Engineer: Which surface of the bacterial GntR-family regulator YhcF does this nanobody cover?

Target: MADFIRIDPTSKVPPYEQIRSIVAIAAANGELPVGYRLPTVRALAGQLSVAVNTVARAYRELEQAGVVETRGRSGTFVAASGDDQRAEALAAARAYAEVISRVGLDHEEAVEILRAALRS

Starting nanobody: EVKLVESGGGLVQPGGSLRLSCAASGFPFHIYIMGWYRQTPGKQRDLVADIRMLGITNYGDSVKGRFTISRDNTKNTVYLQMNSLKPEDTAVYYCARRTSAYTPAVDYWGQGTQVTVSS

The two are predicted to dock like this:
Amino acid sequence: MADFIRIDPTSKVPPYEQIRSIVAIAAANGELPVGYRLPTVRALAGQLSVAVNTVARAYRELEQAGVVETRGRSGTFVAASGDDQRAEALAAARAYAEVISRVGLDHEEAVEILRAALRS
Amino acid sequence: EVKLVESGGGLVQPGGSLRLSCAASGFPFHIYIMGWYRQTPGKQRDLVADIRMLGITNYGDSVKGRFTISRDNTKNTVYLQMNSLKPEDTAVYYCARRTSAYTPAVDYWGQGTQVTVSS
Repeated sequence: MADFIRIDPTSKVPPYEQIRSIVAIAAANGELPVGYRLPTVRALAGQLSVAVNTVARAYRELEQAGVVETRGRSGTFVAASGDDQRAEALAAARAYAEVISRVGLDHEEAVEILRAALRS
Repeated sequence: EVKLVESGGGLVQPGGSLRLSCAASGFPFHIYIMGWYRQTPGKQRDLVADIRMLGITNYGDSVKGRFTISRDNTKNTVYLQMNSLKPEDTAVYYCARRTSAYTPAVDYWGQGTQVTVSS
């Protein structure tokens, strides 16, 4: 079961977005390997006590973003997606931010350094 | 606000045991890689152990077999069970949140807890 998918019913974030974001973040962070099988839409809806269409929407948005792929009756799986490039960029950005924090550099200067690096 | 609060450090004799705890809040704890690092004076922080969302663990060579990392996602807490302690284990131990398996970077640190193994 995908126990990592949780809904906070007190959040103002809609349930489908909560599902979508948790899966997308876990995949981008390398926590869900390519080929990891998600629960069926019906199973997850039962697990989370949400409407089937809520889960279906989240899965559709994940598929449209390339995070997952549907393999017909076999189910829905984490893809070797186009988001690999975005995940790599995010990881690099977080590493850069850590260096900036450690050396105490001003945030606006840090952005200008990054802009200069991008122009090369 | 991300918070990581360590506890369980102290003074222990060689061969003894300690259990460190790190209470986490302010983020979806269960989907992040959590780790323990340690630092002795004059050195950088070294990985002691980390634990993945799905439970896969990784250990530094010097602690493998003696230390066990674990997590309780219902309590948003990560633990380090330290057995067969040696004087070289003396350090400040830090709880850390990593954001990705693709980089060794830590984006949040706890304040640390002192472990002293006296001989």

Analyst: It covers a helix carrying target I25, A26 and N29, the following loop from G30 to Y36, and F4 and R6 near the target's N-terminus. Numbering runs sequentially along each chain, not by an antibody scheme. Structures and binding changes alike come from a model's assessment of each variant's predicted interface, not from measurement.

Engineer: In the binder's CDR1, Y32 only grazes target I25 and N29. What does Y32->N do?

Analyst: Predicted affinity falls, and the model cannot place the candidate reliably. The ring may support the loop or cover the helix more than its light contacts suggest.

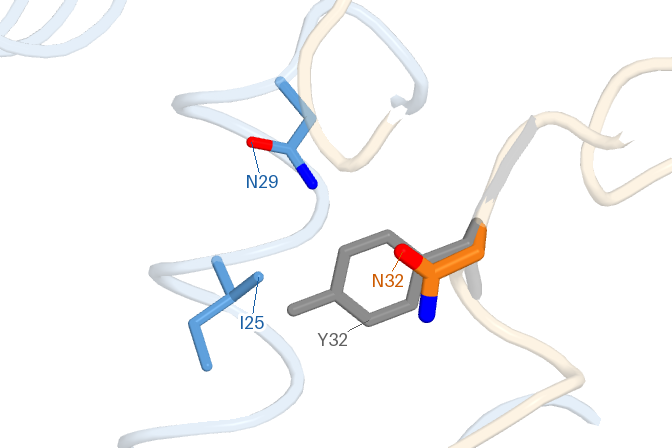
Y32->N overlaid on the earlier pose, with the old side chain gray, the new one orange, and target I25 and N29 blue. Throughout, dashed lines are the polar contacts of just the one model drawn; a bond that most other predictions lack is treated as absent in the text.

Engineer: In CDR3, S100 rests against target N29. How about S100->D?

Analyst: It is predicted to bind more weakly. No dependable pose emerges, so a penalty for bringing charge against the helix end is only a guess.

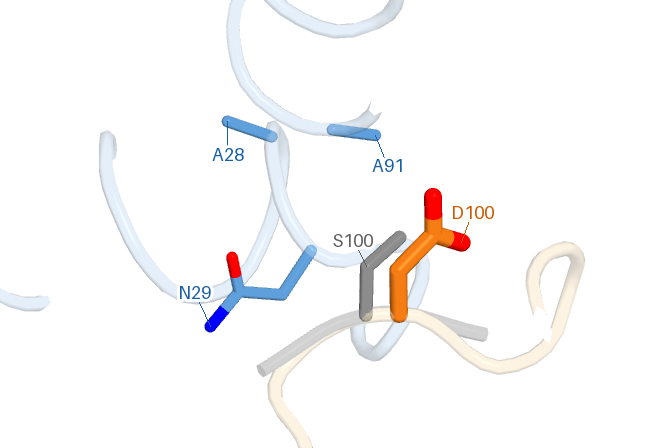
S100->D overlaid on the earlier pose, near target A28, N29 and A91.

Engineer: L54 in CDR2 leans on target Y36. What happens with L54->F?

Analyst: Computed binding goes up sharply, and this becomes the current lead. The phenylalanine keeps target Y36 and also reaches F4 and L32. Its broader ring probably fills a hydrophobic patch that leucine only partly covers.

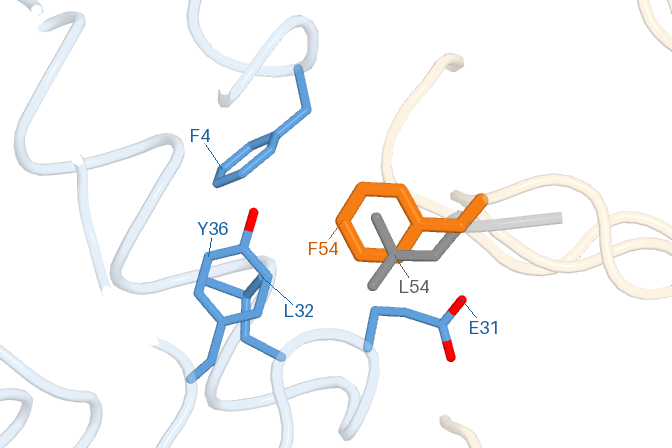
L54->F with target F4, E31, L32 and Y36.

Engineer: P28 in CDR1 just brushes target I22. What about P28->A?

Analyst: Predicted affinity is essentially unchanged, so the current lead stays. The alanine has no consistent contact with the target, suggesting that the proline's touch contributes little.

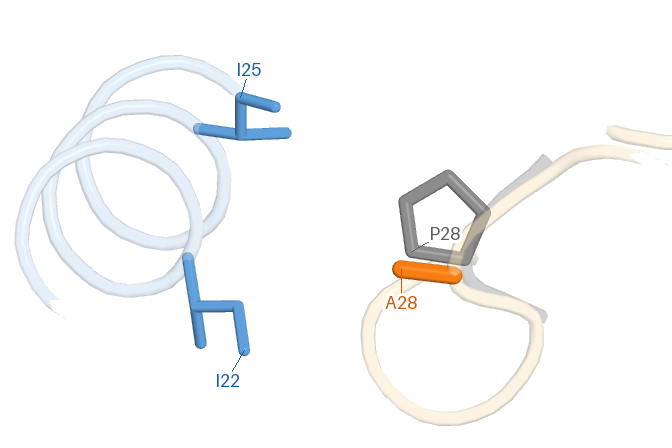
P28->A with target I22 and I25.

Engineer: And P28->L, at that same spot by target I22?

Analyst: Computed binding holds level, and proline stays. Leucine skims target I22 and I25, while binder Y102 gains target A87 and binder I31 loses target F4. The position seems peripheral.

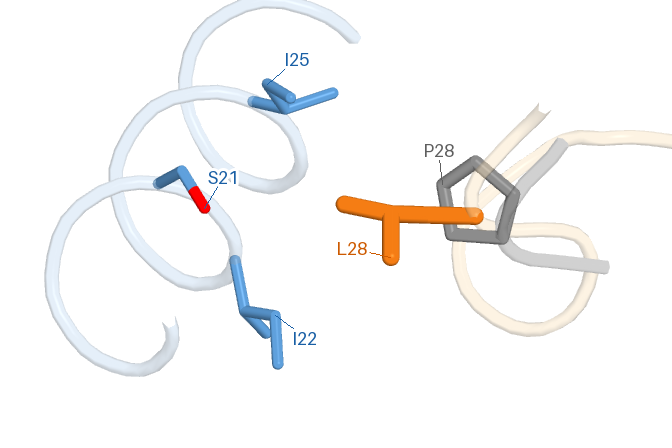
P28->L with target S21, I22 and I25.

Engineer: What does S100->G do, removing the side chain that meets target N29?

Analyst: It gives a predicted loss. Glycine only grazes target A28 and N29. Binder A101 loses its backbone hydrogen bond to target N29, and binder M53 and F54 lose target L32 and Y36, respectively. Added flexibility may unsettle CDR3 and the way the binder sits.

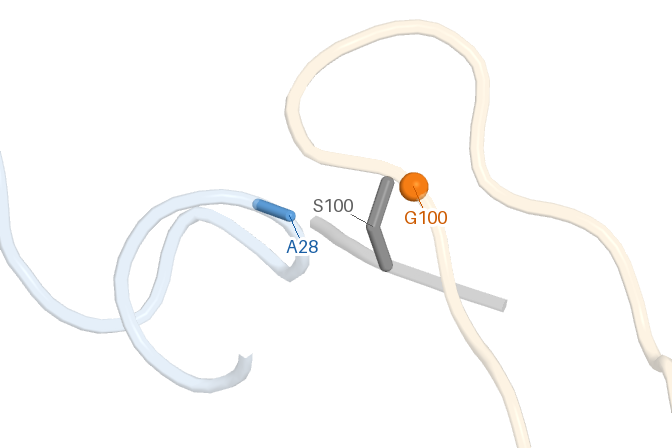
S100->G near target A28, with the old binder overlaid on the new pose.

Engineer: Y102 in CDR3 lies against target G30. How does Y102->Q fare?

Analyst: The candidate is less likely to bind, by the model. Glutamine hardly reaches target G30. Glycine leaves its backbone exposed, and a flat ring probably covers that better than a flexible polar chain.

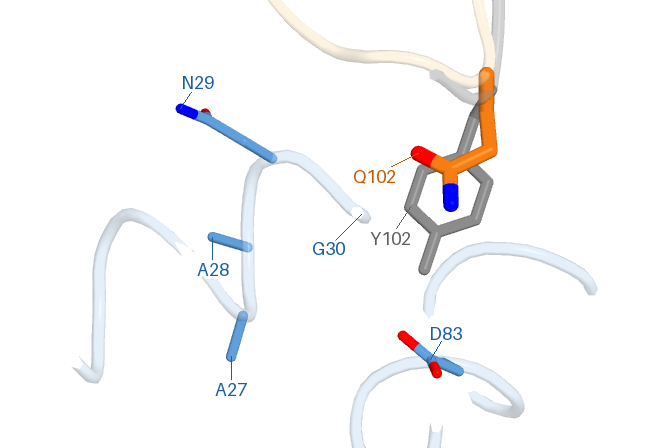
Y102->Q with target A27, A28, N29, G30 and D83.

Engineer: I33 in CDR1 contacts target E31. What about I33->F?

Analyst: Predicted affinity falls steeply, with no trustworthy placement of the binder. The ring may be too bulky beside target E31, which binder R52 and M53 also engage.

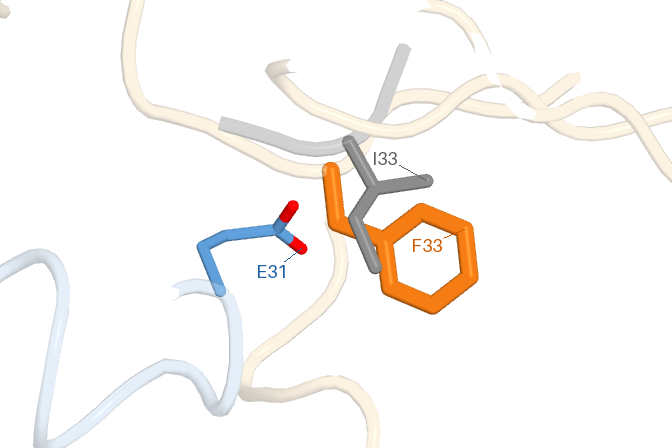
I33->F with target E31.

Engineer: I31 in CDR1 nestles against target F4, I22 and I25. What comes of I31->N?

Analyst: A large predicted loss. The model finds no convincing pose, plausibly because a polar amide gives up water without finding partners among those hydrophobic side chains.

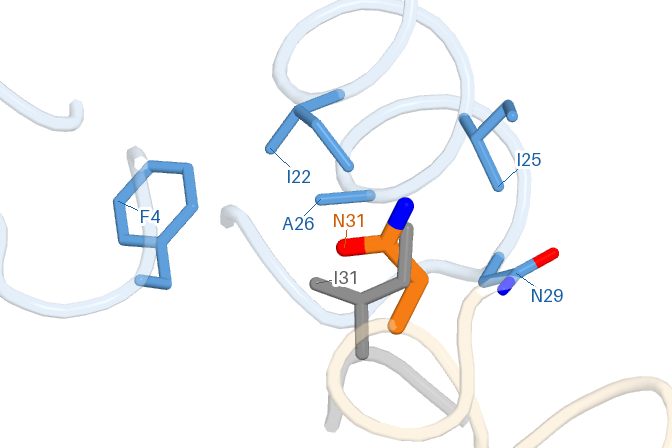
I31->N overlaid on the earlier pose, with target F4, I22, I25, A26 and N29.

Engineer: And I31->T, facing the same target residues?

Analyst: That candidate is also predicted to bind far more weakly, and its placement is uncertain. Threonine keeps isoleucine's branching but is shorter and more polar, so the site appears to need nonpolar bulk.

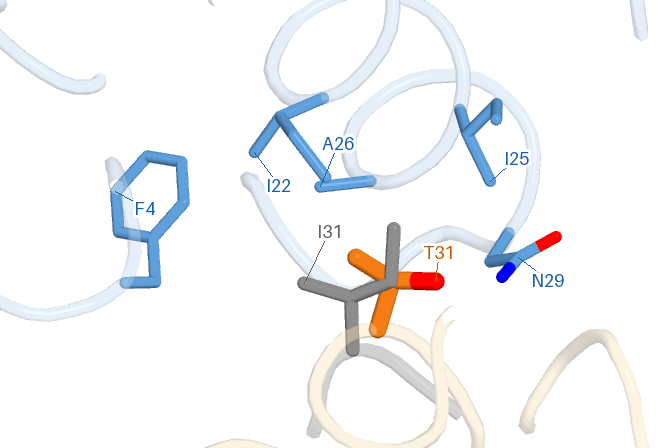
I31->T overlaid on the earlier pose, with target F4, I22, I25, A26 and N29.

Engineer: What if S100->Y puts a ring where serine meets target N29?

Analyst: Computed binding goes down sharply. Tyrosine still touches target N29, but the binder shifts, and its R52 loses a hydrogen bond to the backbone of target G30. Taken with aspartate and glycine, this suggests serine fits by being small and neutral without being too flexible.

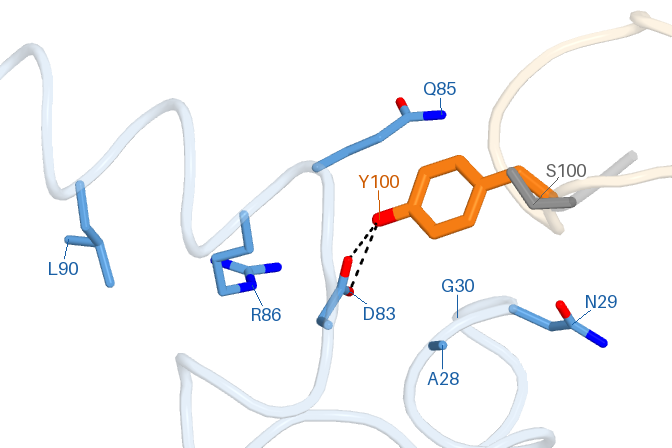
S100->Y with target A28, N29, G30, D83, Q85, R86 and L90.

Engineer: H30 in CDR1 lies against target F4 and R6 and hydrogen-bonds to the F4 backbone. What does H30->Q do?

Analyst: It is predicted to bind more tightly, and the mutation joins L54->F in the current lead. Glutamine makes the same hydrogen bond and touches the same residues, so the contacts do not explain the gain.

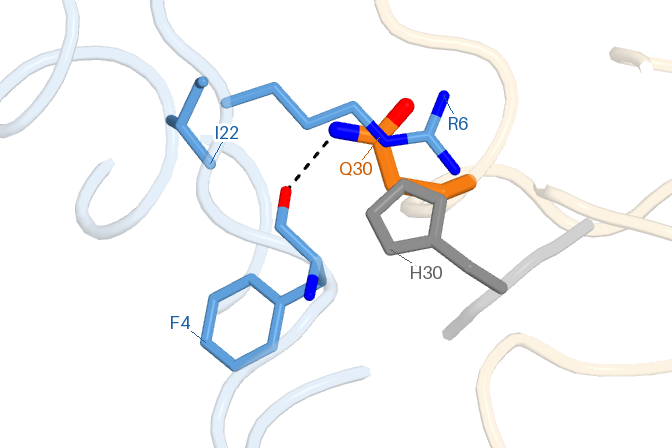
H30->Q with target F4, R6 and I22.

Engineer: M53 in CDR2 touches target F4, E31 and L32, and its backbone hydrogen-bonds to that E31. How about M53->F?

Analyst: The model rates it much less likely to bind and settles on no clear pose. Methionine can probably bend into a space that a rigid ring cannot enter, although the neighboring position accommodates one.

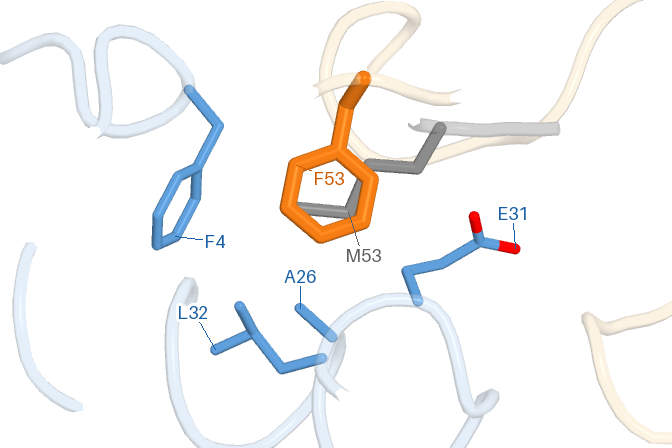
M53->F with target F4, A26, E31 and L32.

Engineer: Binder Q30 now bonds to the backbone of target F4 and rests on F4 and R6. What happens with Q30->W?

Analyst: Predicted affinity drops a long way, leaving no reliable pose. Histidine and glutamine both fit here, so tryptophan may be too large to present a hydrogen-bonding group in the same place.

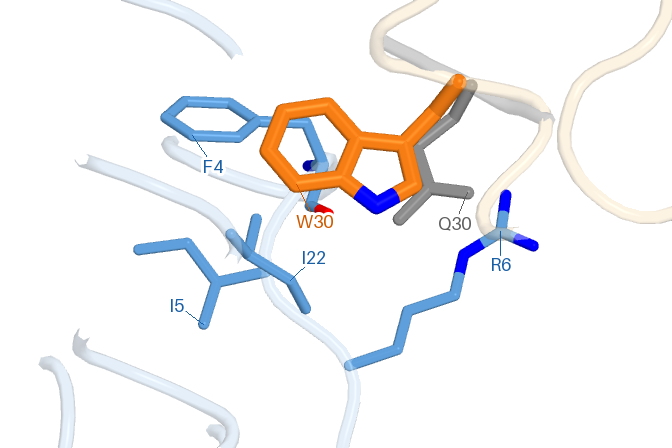
Q30->W overlaid on the earlier pose, with target F4, I5, R6 and I22.

Engineer: A101 in CDR3 sits on target G30 and shares a backbone-to-backbone hydrogen bond with target N29. What about A101->V?

Analyst: The predicted loss is large. Valine keeps both contacts, but binder R52 loses its bond to target G30, and binder Y102 comes off target N29. The extra bulk seems to displace its neighbors.

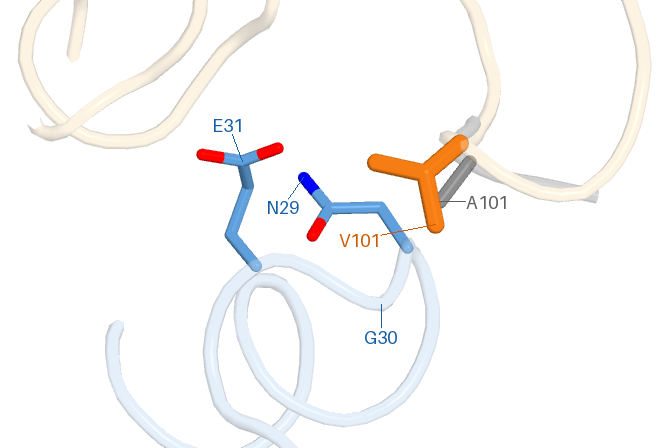
A101->V with target N29, G30 and E31.

Engineer: R52 in CDR2 hydrogen-bonds to the backbone of target G30 and lies along target E31, forming a salt bridge. What does R52->L do?

Analyst: Computed binding falls heavily, and the model cannot seat the binder with confidence. Leucine can supply neither the charge nor the side-chain hydrogen bond, which likely explains it.

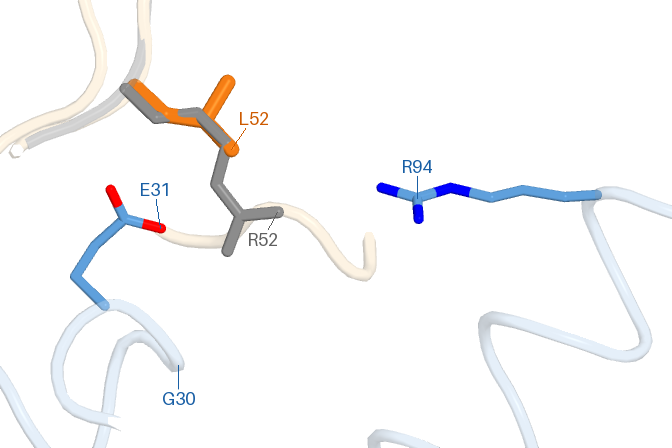
R52->L overlaid on the earlier pose, with target G30, E31 and R94.

Engineer: Binder I33 still contacts target E31. How does I33->A fare?

Analyst: Predicted affinity rises, so the current lead takes this mutation too. Alanine scarcely touches target E31. Binder R52 stops packing against that glutamate but keeps the salt bridge, and binder Y102 trades target N29 for A87. Given the result with phenylalanine, less bulk here may let the surrounding loops settle better.

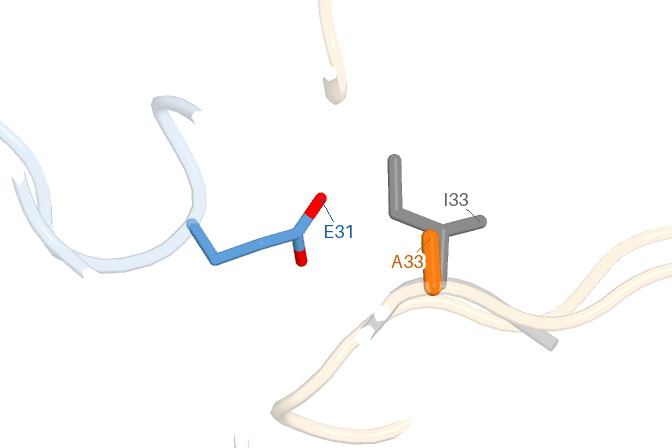
I33->A with target E31.

Engineer: In this lead, binder R52 retains its hydrogen bond to target G30 and its bridge to E31. What about R52->S?

Analyst: The candidate is predicted to bind much more weakly. Serine only brushes target E31, while binder M53 loses target A26 and binder A101 loses target G30. With leucine also disfavored, arginine's reach and charge appear to be what matters.

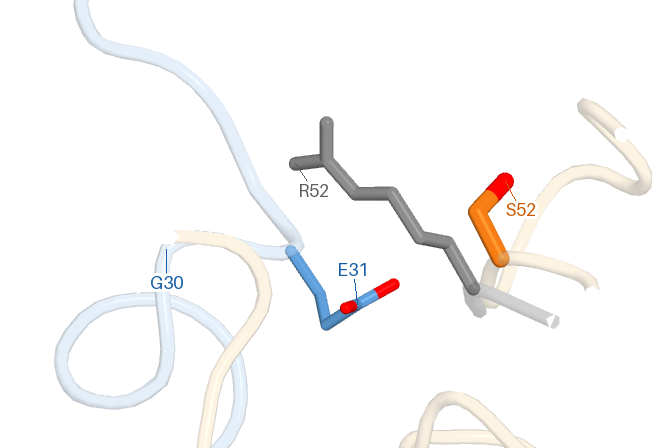
R52->S with target G30 and E31.

Engineer: Binder Y102 now rests on target G30 and A87. What does Y102->I do?

Analyst: Predicted affinity falls sharply. Isoleucine makes no lasting target contact. Binder M53 swaps target A26 for L32, and binder A101 swaps target G30 for E31. As with glutamine, the missing ring is the likely cause, and hydrophobicity alone does not seem to replace it.

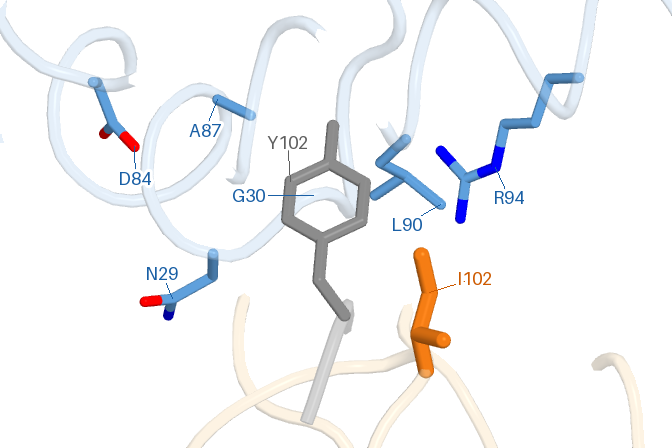
Y102->I with target N29, G30, D84, A87, L90 and R94.

Engineer: Which design comes out best overall?

Analyst: The one carrying H30->Q, I33->A and L54->F. It is predicted to bind far more tightly than the start, with a confidently modelled interface.

Final nanobody: EVKLVESGGGLVQPGGSLRLSCAASGFPFQIYAMGWYRQTPGKQRDLVADIRMFGITNYGDSVKGRFTISRDNTKNTVYLQMNSLKPEDTAVYYCARRTSAYTPAVDYWGQGTQVTVSS

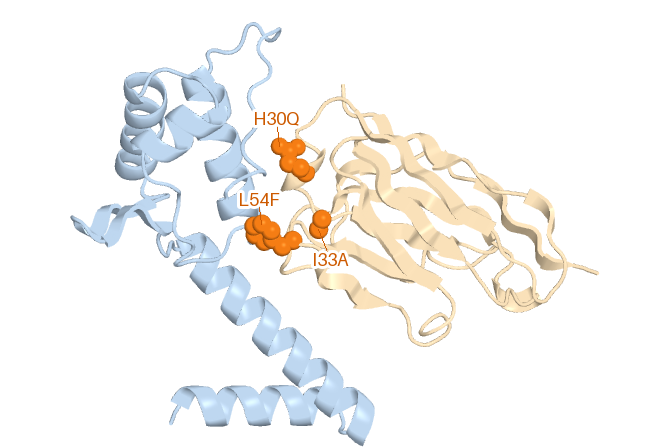
The whole final complex, with the target pale blue, the binder pale orange, and side chains that differ from the start as orange spheres.

Engineer: What does this target want from a binder?

Analyst: The predictions favor hydrophobic cover around target F4. Binder I31 connects it to target I22, I25 and A26, flexible M53 fits alongside, and aromatic F54 extends to target L32 and Y36.

They also favor polar anchors around that core. Binder R52 holds target G30 and E31, and a modestly sized hydrogen-bonding residue, preferably glutamine, at binder position 30 meets the backbone of target F4. The backbones of binder N73 and A101 bond to target R6 and N29, respectively.

Tyrosine is preferred at binder positions 32 and 102, over target I25 and G30. Binder T103 and P104 reach target L90 and R94, though their contribution is untested, and binder position 28 tolerates both substitutions tried.

Elsewhere the model prefers small residues: alanine at binder positions 33 and 101, and serine at 100. It disfavors polar residues at 31, bulky rings at 30, 33, 53 or 100, glycine or aspartate at 100, valine at 101, and giving up the arginine at 52.